How does a small protein hold a surface that is greasy in the middle and charged around it? Oily side chains can cover the greasy part, but each acid or base nearby wants an opposite charge or a hydrogen bond, and a poorly matched group pays for losing water. The target is a DUF6099 family protein from unclassified Kitasatospora, and the binder is a 79-residue minibinder.

Target sequence: MEALRLIRRARHALAEARHVPDVLAEARQAALLTEAVGARLAELEDDGLTGLGQQLSEAGAHAAVCLDRSVVRAAVLNGGRAGRLTELGDPATALGELDGLLRDVGETLVVLACGADTESLYWTCIDGVDAVSECKDLTGLLRKAASRAEEAARAAGPGRGEAAPAGRGSPILVVRLGPPGEGGPAEGVPDYRAPGAVGAAEVSVPAG

Starting binder: RRRLKEILYFLYKAFKELGFSWDSVNSPEFKRAFRNFIFSVIDFLEDGDDSLTGSDDIKEFIREEASSFVSYFKSLKRR

A model of the two together, with the target as the first chain:
Amino acid sequence: MEALRLIRRARHALAEARHVPDVLAEARQAALLTEAVGARLAELEDDGLTGLGQQLSEAGAHAAVCLDRSVVRAAVLNGGRAGRLTELGDPATALGELDGLLRDVGETLVVLACGADTESLYWTCIDGVDAVSECKDLTGLLRKAASRAEEAARAAGPGRGEAAPAGRGSPILVVRLGPPGEGGPAEGVPDYRAPGAVGAAEVSVPAG
Amino acid sequence: RRRLKEILYFLYKAFKELGFSWDSVNSPEFKRAFRNFIFSVIDFLEDGDDSLTGSDDIKEFIREEASSFVSYFKSLKRR
């Protein structure tokens, strides 16, 4: 299944979770999906994405460990949504939706911390927030790198056999602030829209 | 970020004393008020002087904002 669809399903499931064990289970599933997305980005073997993708994968795995409690484990029944990831799809789009999922998880964990019944649950949520915040920061860096990679690929032009020069390429010269010298690096990356596929995920709808 | 954790721990203890639970805080009203509270805290911390880090002024701001937030939500629960 494509990453975008899995991430959207994760966001919906998190929003529908009612009980604490189910909330924690969905938060852990989101971390595992983040790990899987990071691994897919690292497999693209794009110099701008490989290192950040590996870091995102490791950060997602760490977040999942932080959220792996016996009560959460008892509530997790239907396996890994992450295990269904078969293709990344458009990285810019996937990373944008992932940023939204990570925001939703972080907010949910903060709220759960405020309503925690035990100090152990409180600290689980706080540790989860820290780990998810790292994932979100890396997702932002990846969105920026993906924007640069897309601009560089567009500037490289025929070197890539750019069969999809949507507008014959002319208006796509932004990255090429310089000539295509092989993928002249872009400046003026819109913001932290990282890498690969995401670009300016939620804000990049027009730029994407 | 350490400042936010101090605020959250204060809120956790305050809500636990008031008998609040996940059901109490998992509501649109709480989430909206909480988001406004966090944005206020973040704005204060971003505009703060680095020399104020860990100062009594920051602690007092956090205490006042957190107490106001708790009082607001407590009044909503009473109706």

All structures and binding effects here are computed, taken from how a structure prediction model judges the interface, and none is measured.

On the target, Val20, Val23, Val110, Val111 and Ile126 form the oily part, with small Ala113, Cys114 and Gly115 close by. Glu107, Asp117, Glu119 and Asp130 supply negative charge, and Arg18 positive charge. The binder answers with three helices. In helix 1, Lys5 pairs with target Asp130 and Leu8 covers Val110 and Ile126. In the loop that follows, Trp22 lies over the valines. In helix 2, Arg35 pairs with target Glu107. Each round changes the running best, which at first is the starting binder.

Problem: Binder Tyr9, in helix 1, hydrogen-bonds to target Glu119 and lies against Glu119, Tyr122 and Trp123. Leu11 touches target Cys114, and Phe34, in helix 2, touches Val110 and Cys114. What does Y9M/L11Y/F34W do?

Solution: The trio is predicted to weaken binding greatly, and the running best stands. The model no longer places the binder with confidence, so no new contacts can be read. One likely factor is that methionine lacks the hydroxyl tyrosine can offer near Glu119, but the three replacements cannot be separated.

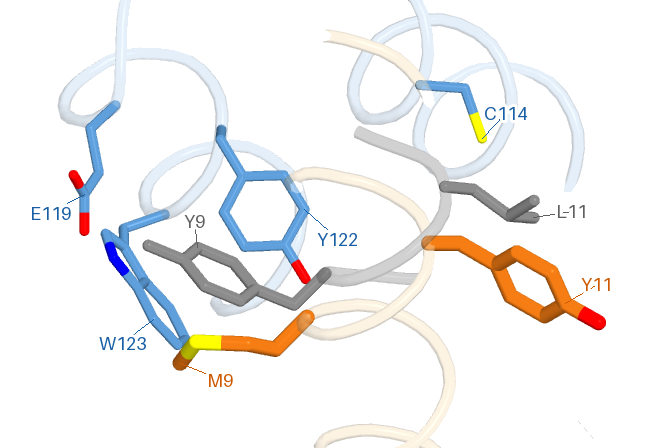
Y9M and L11Y near target Cys114, Glu119, Tyr122 and Trp123, with the old side chains gray, the new ones orange and the target blue. Dashes in these pictures mark polar contacts in a single prediction; the description keeps to bonds found in a majority of the models.

Problem: Binder Tyr12, one helical turn after Tyr9, touches target Ala116, Thr118, Glu119 and Tyr122, and its side chain hydrogen-bonds to the backbone of Glu119. Consider Y9Q/Y12H/F34L, which alters both tyrosines and the phenylalanine over Val110 and Cys114.

Solution: Binding is predicted to weaken, though less drastically than in the round before, and nothing is kept. Again the placement is uncertain. Perhaps the smaller, more polar side chains at 9 and 12 cover the target's Tyr122 less well. Which replacement matters most remains open.

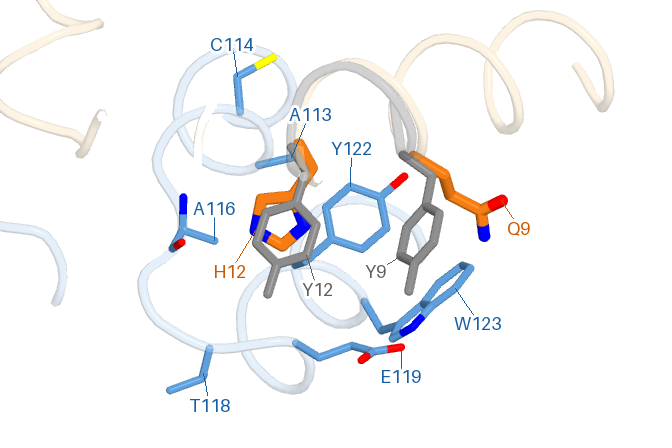
Y9Q and Y12H near target Ala116, Glu119, Tyr122 and Trp123.

Problem: Now Tyr12 becomes an acid, in Y12E/E46L. The old Tyr12 has the contacts just described, including the one with target Glu119, while Glu46, in helix 2, has no steady contact with the target. Can a negative charge be tolerated here?

Solution: This pair is predicted to strengthen binding greatly, and both replacements join the running best. The binder shifts, and Glu12 now lies against target Ala113, Cys114, Ala116 and Tyr122. Binder Lys31 gains a hydrogen bond to the backbone of target Arg18, while Tyr9 gives up Glu119 and Trp123. The shift may spare Glu12 a clash of like charges with Glu119. Leu46 touches nothing on the target, and its share is unknown.

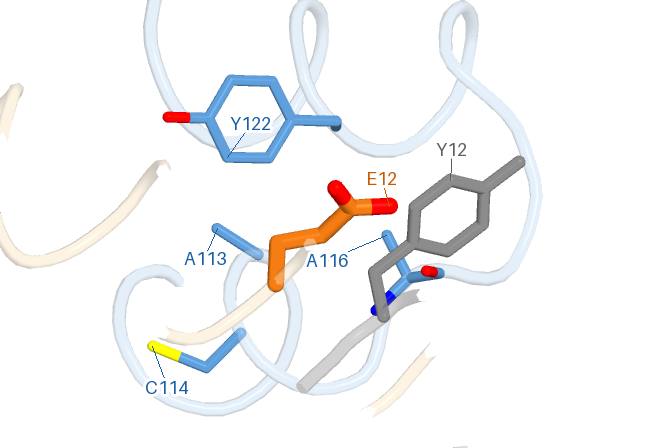
Y12E near target Ala113, Cys114, Ala116 and Tyr122.

Problem: Take three helix 2 positions away from the oily center: R32Y/V41I/F44K. Arg32 rests on target Val189, Val41 only grazes Ala194, and Phe44 has no steady contact. Does the interface notice?

Solution: Hardly: predicted binding is about the same, and the running best is unchanged. None of the three new side chains makes steady contact with the target. The likely inference is that the lost contacts contribute little.

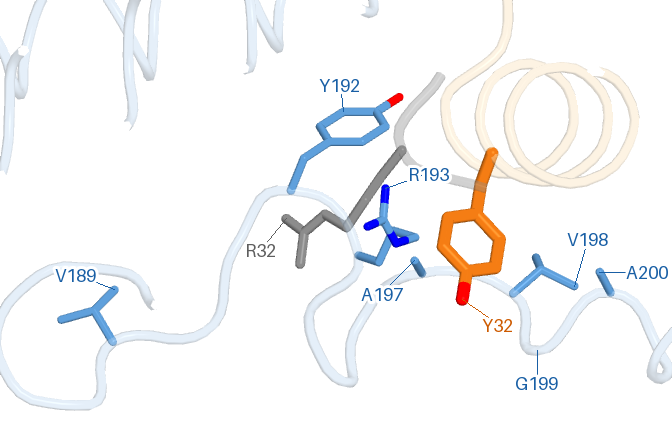
R32Y near target Val189, Tyr192 and Ala200.

Problem: What does one hydroxyl matter? In Y9F/F37R, the old Tyr9 lies against target Tyr122, and its backbone also hydrogen-bonds there. Phe37, in helix 2, lies against target Tyr192.

Solution: The pair is predicted to weaken binding greatly, so neither replacement is kept. Phe9 keeps the backbone hydrogen bond but loses the packing on Tyr122, and Arg37 finds no steady partner. Lys31 also lets go of target Arg18. Trading an aromatic ring for a charge beside Tyr192 may contribute, but the two replacements are not told apart.

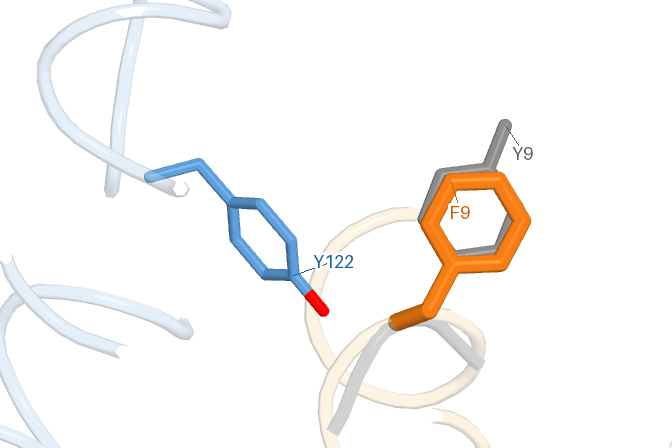
Y9F near target Tyr122.

Problem: Binder Phe39, in helix 2, covers target Val110 and Val111 and touches Glu107. Asp47, further along, has no steady contact. What follows from F39E/D47Y?

Solution: A large loss: the pair is predicted to weaken binding severely, with no trustworthy placement, and the running best remains. An acid set among valines and next to target Glu107 would meet both oil and like charge, which is a plausible cause. D47Y was not tested separately.

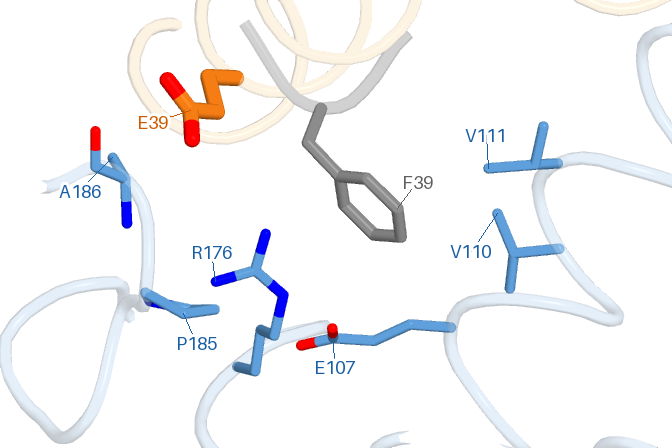
F39E near target Glu107, Val110 and Val111.

Problem: Arg1, at the binder's loose start, has no steady contact with the target. What can R1S, a single replacement, change?

Solution: It is predicted to strengthen binding, and Ser1 is carried forward. Ser1 touches nothing on the target either. The binder shifts, Asn26 gains a hydrogen bond to target Arg18, and Lys31 loses its packing there. These small exchanges do not clearly explain the gain.

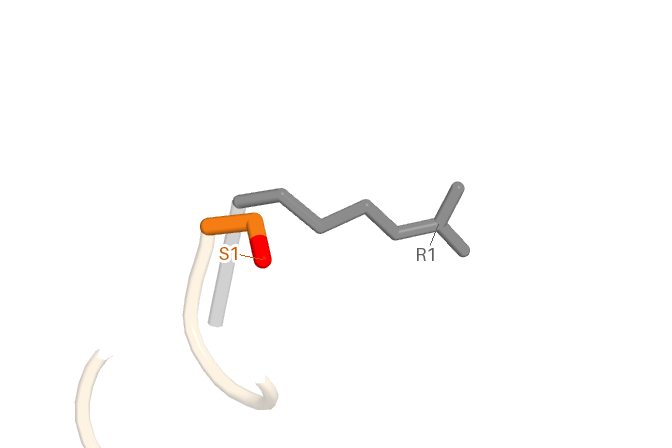
R1S, with no target residue close enough to be drawn.

Problem: Phe69, in helix 3, also lacks steady contact with the target. What happens with F69I alone?

Solution: Here the replacement is predicted to weaken binding greatly, and Phe69 stays. The model loses its confident placement. Target contacts cannot account for this; the aromatic ring may instead support the binder's own packing.

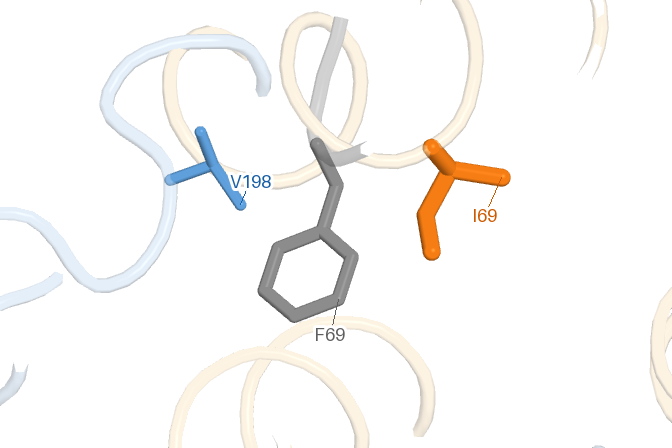
F69I near target Val198.

Problem: Tyr9, still against target Tyr122, is replaced again, in Y9F/K13R/F37N. Lys13, in helix 1, forms a salt bridge with target Glu119, and Phe37 now has no steady contact. Is arginine as good as lysine here?

Solution: The trio is predicted to weaken binding greatly, and the running best holds. Phe9 again keeps only the backbone hydrogen bond, and Arg13 makes no steady contact, so like charge does not guarantee a like fit. Trp22 also loses its hydrogen bond to the backbone of target Arg18. The lost salt bridge may hurt, but the blame is shared.

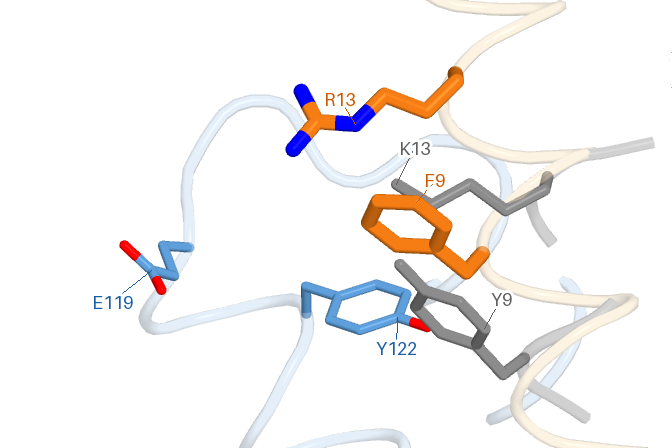
Y9F and K13R near target Glu119 and Tyr122.

Problem: Arg35, in helix 2, pairs with target Glu107 and lies on Val111. Phe37 and Glu65, the latter in helix 3, have no steady contact. Consider R35T/F37I/E65L.

Solution: Predicted binding is greatly weakened, the placement becomes unreliable, and none of the three is adopted. Threonine is short and uncharged, so it probably cannot replace arginine's pairing and its reach together. The other two may contribute as well.

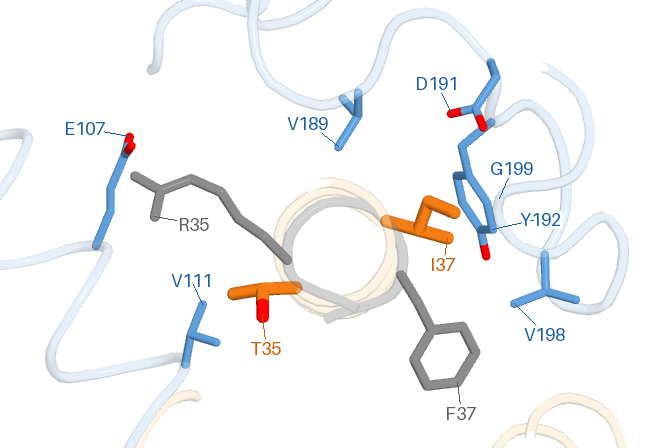
R35T and F37I near target Glu107, Val111 and Tyr192.

Problem: Return to position 12, where Glu12 touches target Ala113, Cys114 and Tyr122. The round is L4F/E12N/A33L; Leu4, in helix 1, and Ala33, in helix 2, have no steady contact. What if the acid becomes a neutral amide?

Solution: The set is predicted to strengthen binding, and all three replacements enter the running best. Asn12 hydrogen-bonds to the backbone of target Ala113 and Ala116 and keeps touching Cys114 and Tyr122. Phe4 and Leu33 only skim the target, while Lys16 gains a salt bridge with Glu119. A neutral amide probably suits exposed backbone groups well, though the gain belongs to the set.

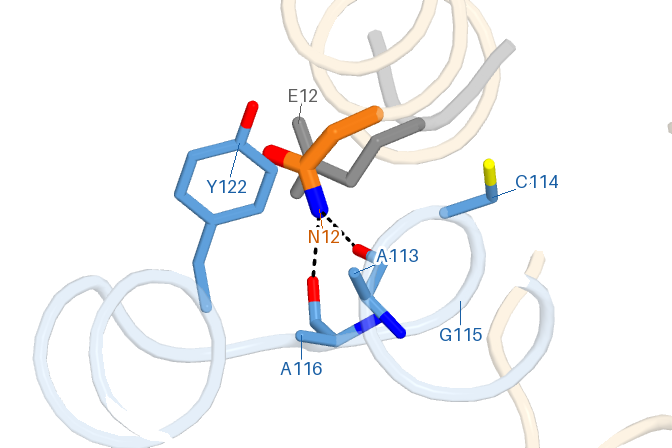
E12N near target Ala113, Cys114, Ala116 and Tyr122.

Problem: Can lysine do arginine's work at position 35, against target Glu107 and Val111? The round is R35K/L76F, with Leu76, in helix 3, out of steady contact.

Solution: It seems so: predicted binding barely moves, and the running best stays. Lys35 keeps the salt bridge with Glu107 and the packing on Val111, presumably because it preserves the positive charge. Phe76 still has no steady contact.

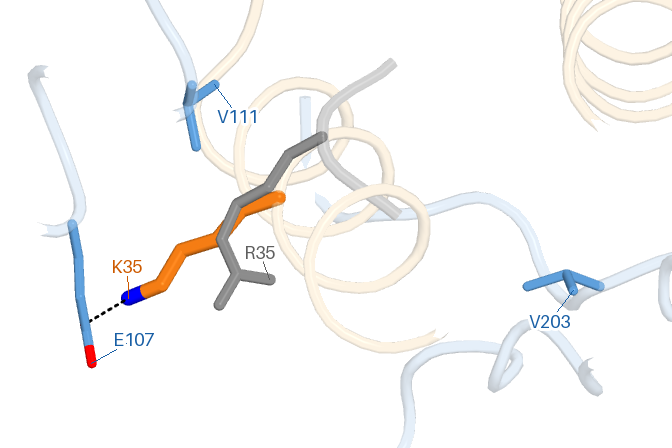
R35K near target Glu107 and Val111.

Problem: Trp22 lies over target Val20, Val23, Val111 and Leu112, and its side chain hydrogen-bonds to the backbone of Arg18. What does W22Y/L76Y do, given that Leu76 is out of contact?

Solution: Predicted binding is essentially level, so Trp22 and Leu76 remain. Tyr22 loses the hydrogen bond to Arg18 but still covers the same oily residues and adds Gly115. A large aromatic ring may be what counts most here.

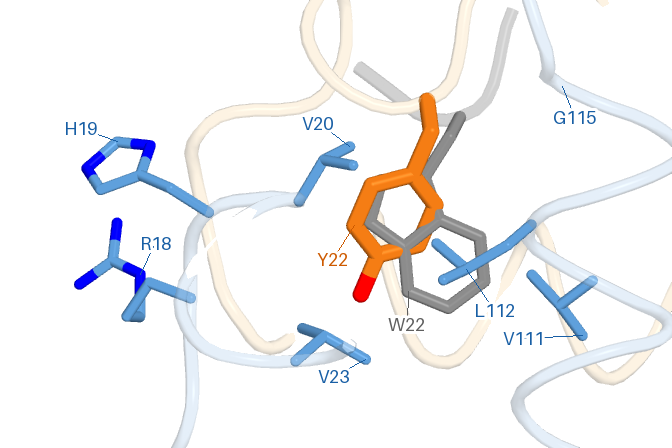
W22Y near target Arg18, Val20, Val23, Val111 and Leu112.

Problem: Tyr72, in helix 3, lies against target Tyr192. What does the larger ring of Y72W bring?

Solution: No real change in predicted binding, and Tyr72 stays. Trp72 leaves Tyr192 and rests on target Ala200 instead. One edge contact appears to stand in for another.

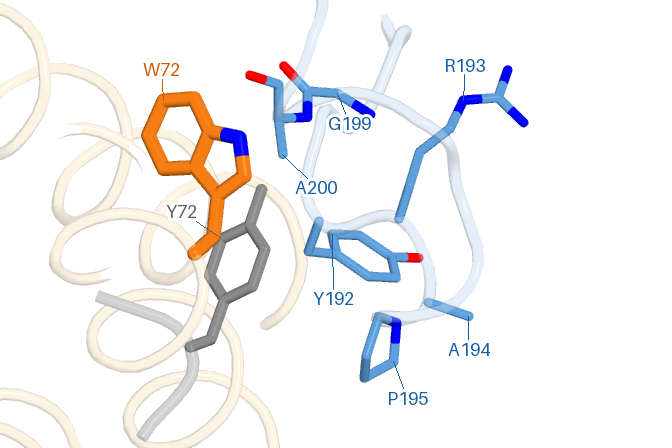
Y72W near target Tyr192 and Ala200.

Problem: Does Arg35 need its charge opposite target Glu107? In R35Y/N36F, it gives way to tyrosine, and Asn36, which only brushes target Tyr192, gives way to phenylalanine.

Solution: Predicted binding is about the same, and the running best is kept. The salt bridge goes, but Tyr35 hydrogen-bonds to target Thr108 and lies on Thr108, Val111 and Pro180, while Phe36 covers Pro185, Tyr192 and Ala194. The new aromatic contacts probably offset the lost charge pair.

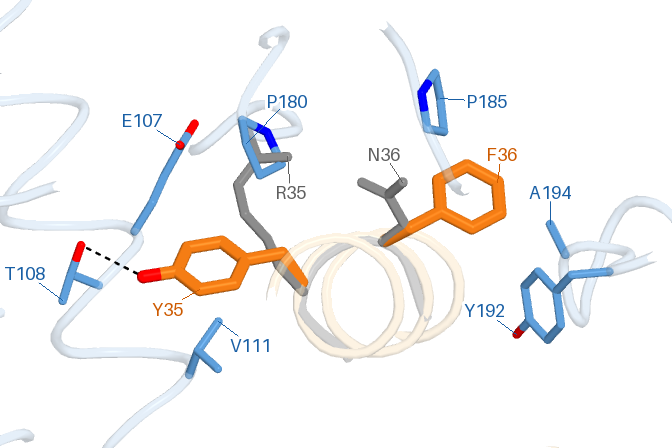
R35Y and N36F near target Glu107, Thr108, Val111, Pro185 and Tyr192.

Problem: Leu8, in helix 1, covers target Val110 and Ile126; Phe39 covers Val110 and Val111 and touches Glu107; Leu33 grazes Tyr192. What comes of L8D/L33W/F39V?

Solution: The trio is predicted to weaken binding greatly, with no dependable placement, and the running best is left as it was. Aspartate brings charge to an oily patch, and valine is smaller than phenylalanine, so the core is probably poorly covered. The round cannot divide the blame.

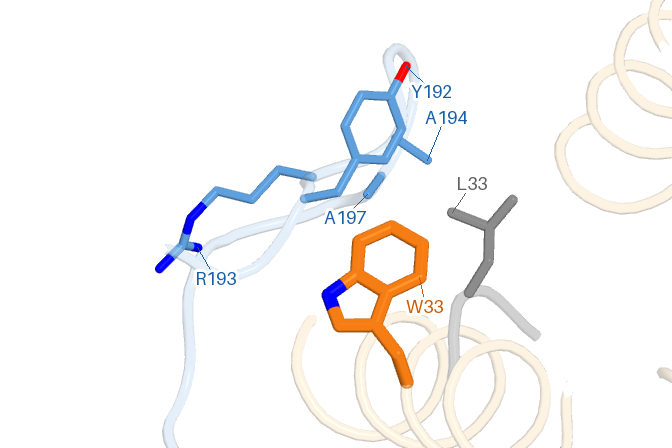
L33W near target Tyr192, Arg193, Ala194 and Ala197.

The overall best is therefore the binder carrying R1S/L4F/Y12N/A33L/E46L, predicted to bind far more strongly than the start.

Final binder: SRRFKEILYFLNKAFKELGFSWDSVNSPEFKRLFRNFIFSVIDFLLDGDDSLTGSDDIKEFIREEASSFVSYFKSLKRR

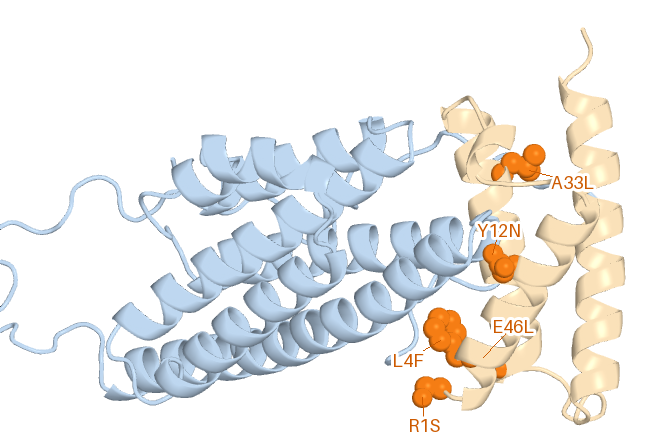
The whole final complex, with the target pale blue, the binder pale orange and the side chains that differ from the start as orange spheres.

What does this target want, as far as the predictions go? They favor an oily core: Leu8, Phe34 and Phe39 over target Val110, Val111, Cys114 and Ile126, with a large aromatic ring at 22. Acid at 8 or 39 appears only in rounds with large predicted losses, always with other replacements, so avoiding it there is sensible rather than proven. Tyrosine is the safer choice at 9, since methionine, glutamine and phenylalanine all came in losing combinations. Position 12 favors a side chain that suits small residues and open backbone; asparagine is the best seen, though its partners share the credit.

Around that core, positive charge suits the target's acids: Lys5 for Asp130, Lys16 for Glu119, and Arg35 or lysine for Glu107. At 35, tyrosine also holds up alongside N36F, while threonine appears only in a losing set. The edge near Tyr192 is more forgiving at 72. Finally, absence of contact does not make a residue free to change: F69I alone is predicted to cost a great deal, and R1S alone to help.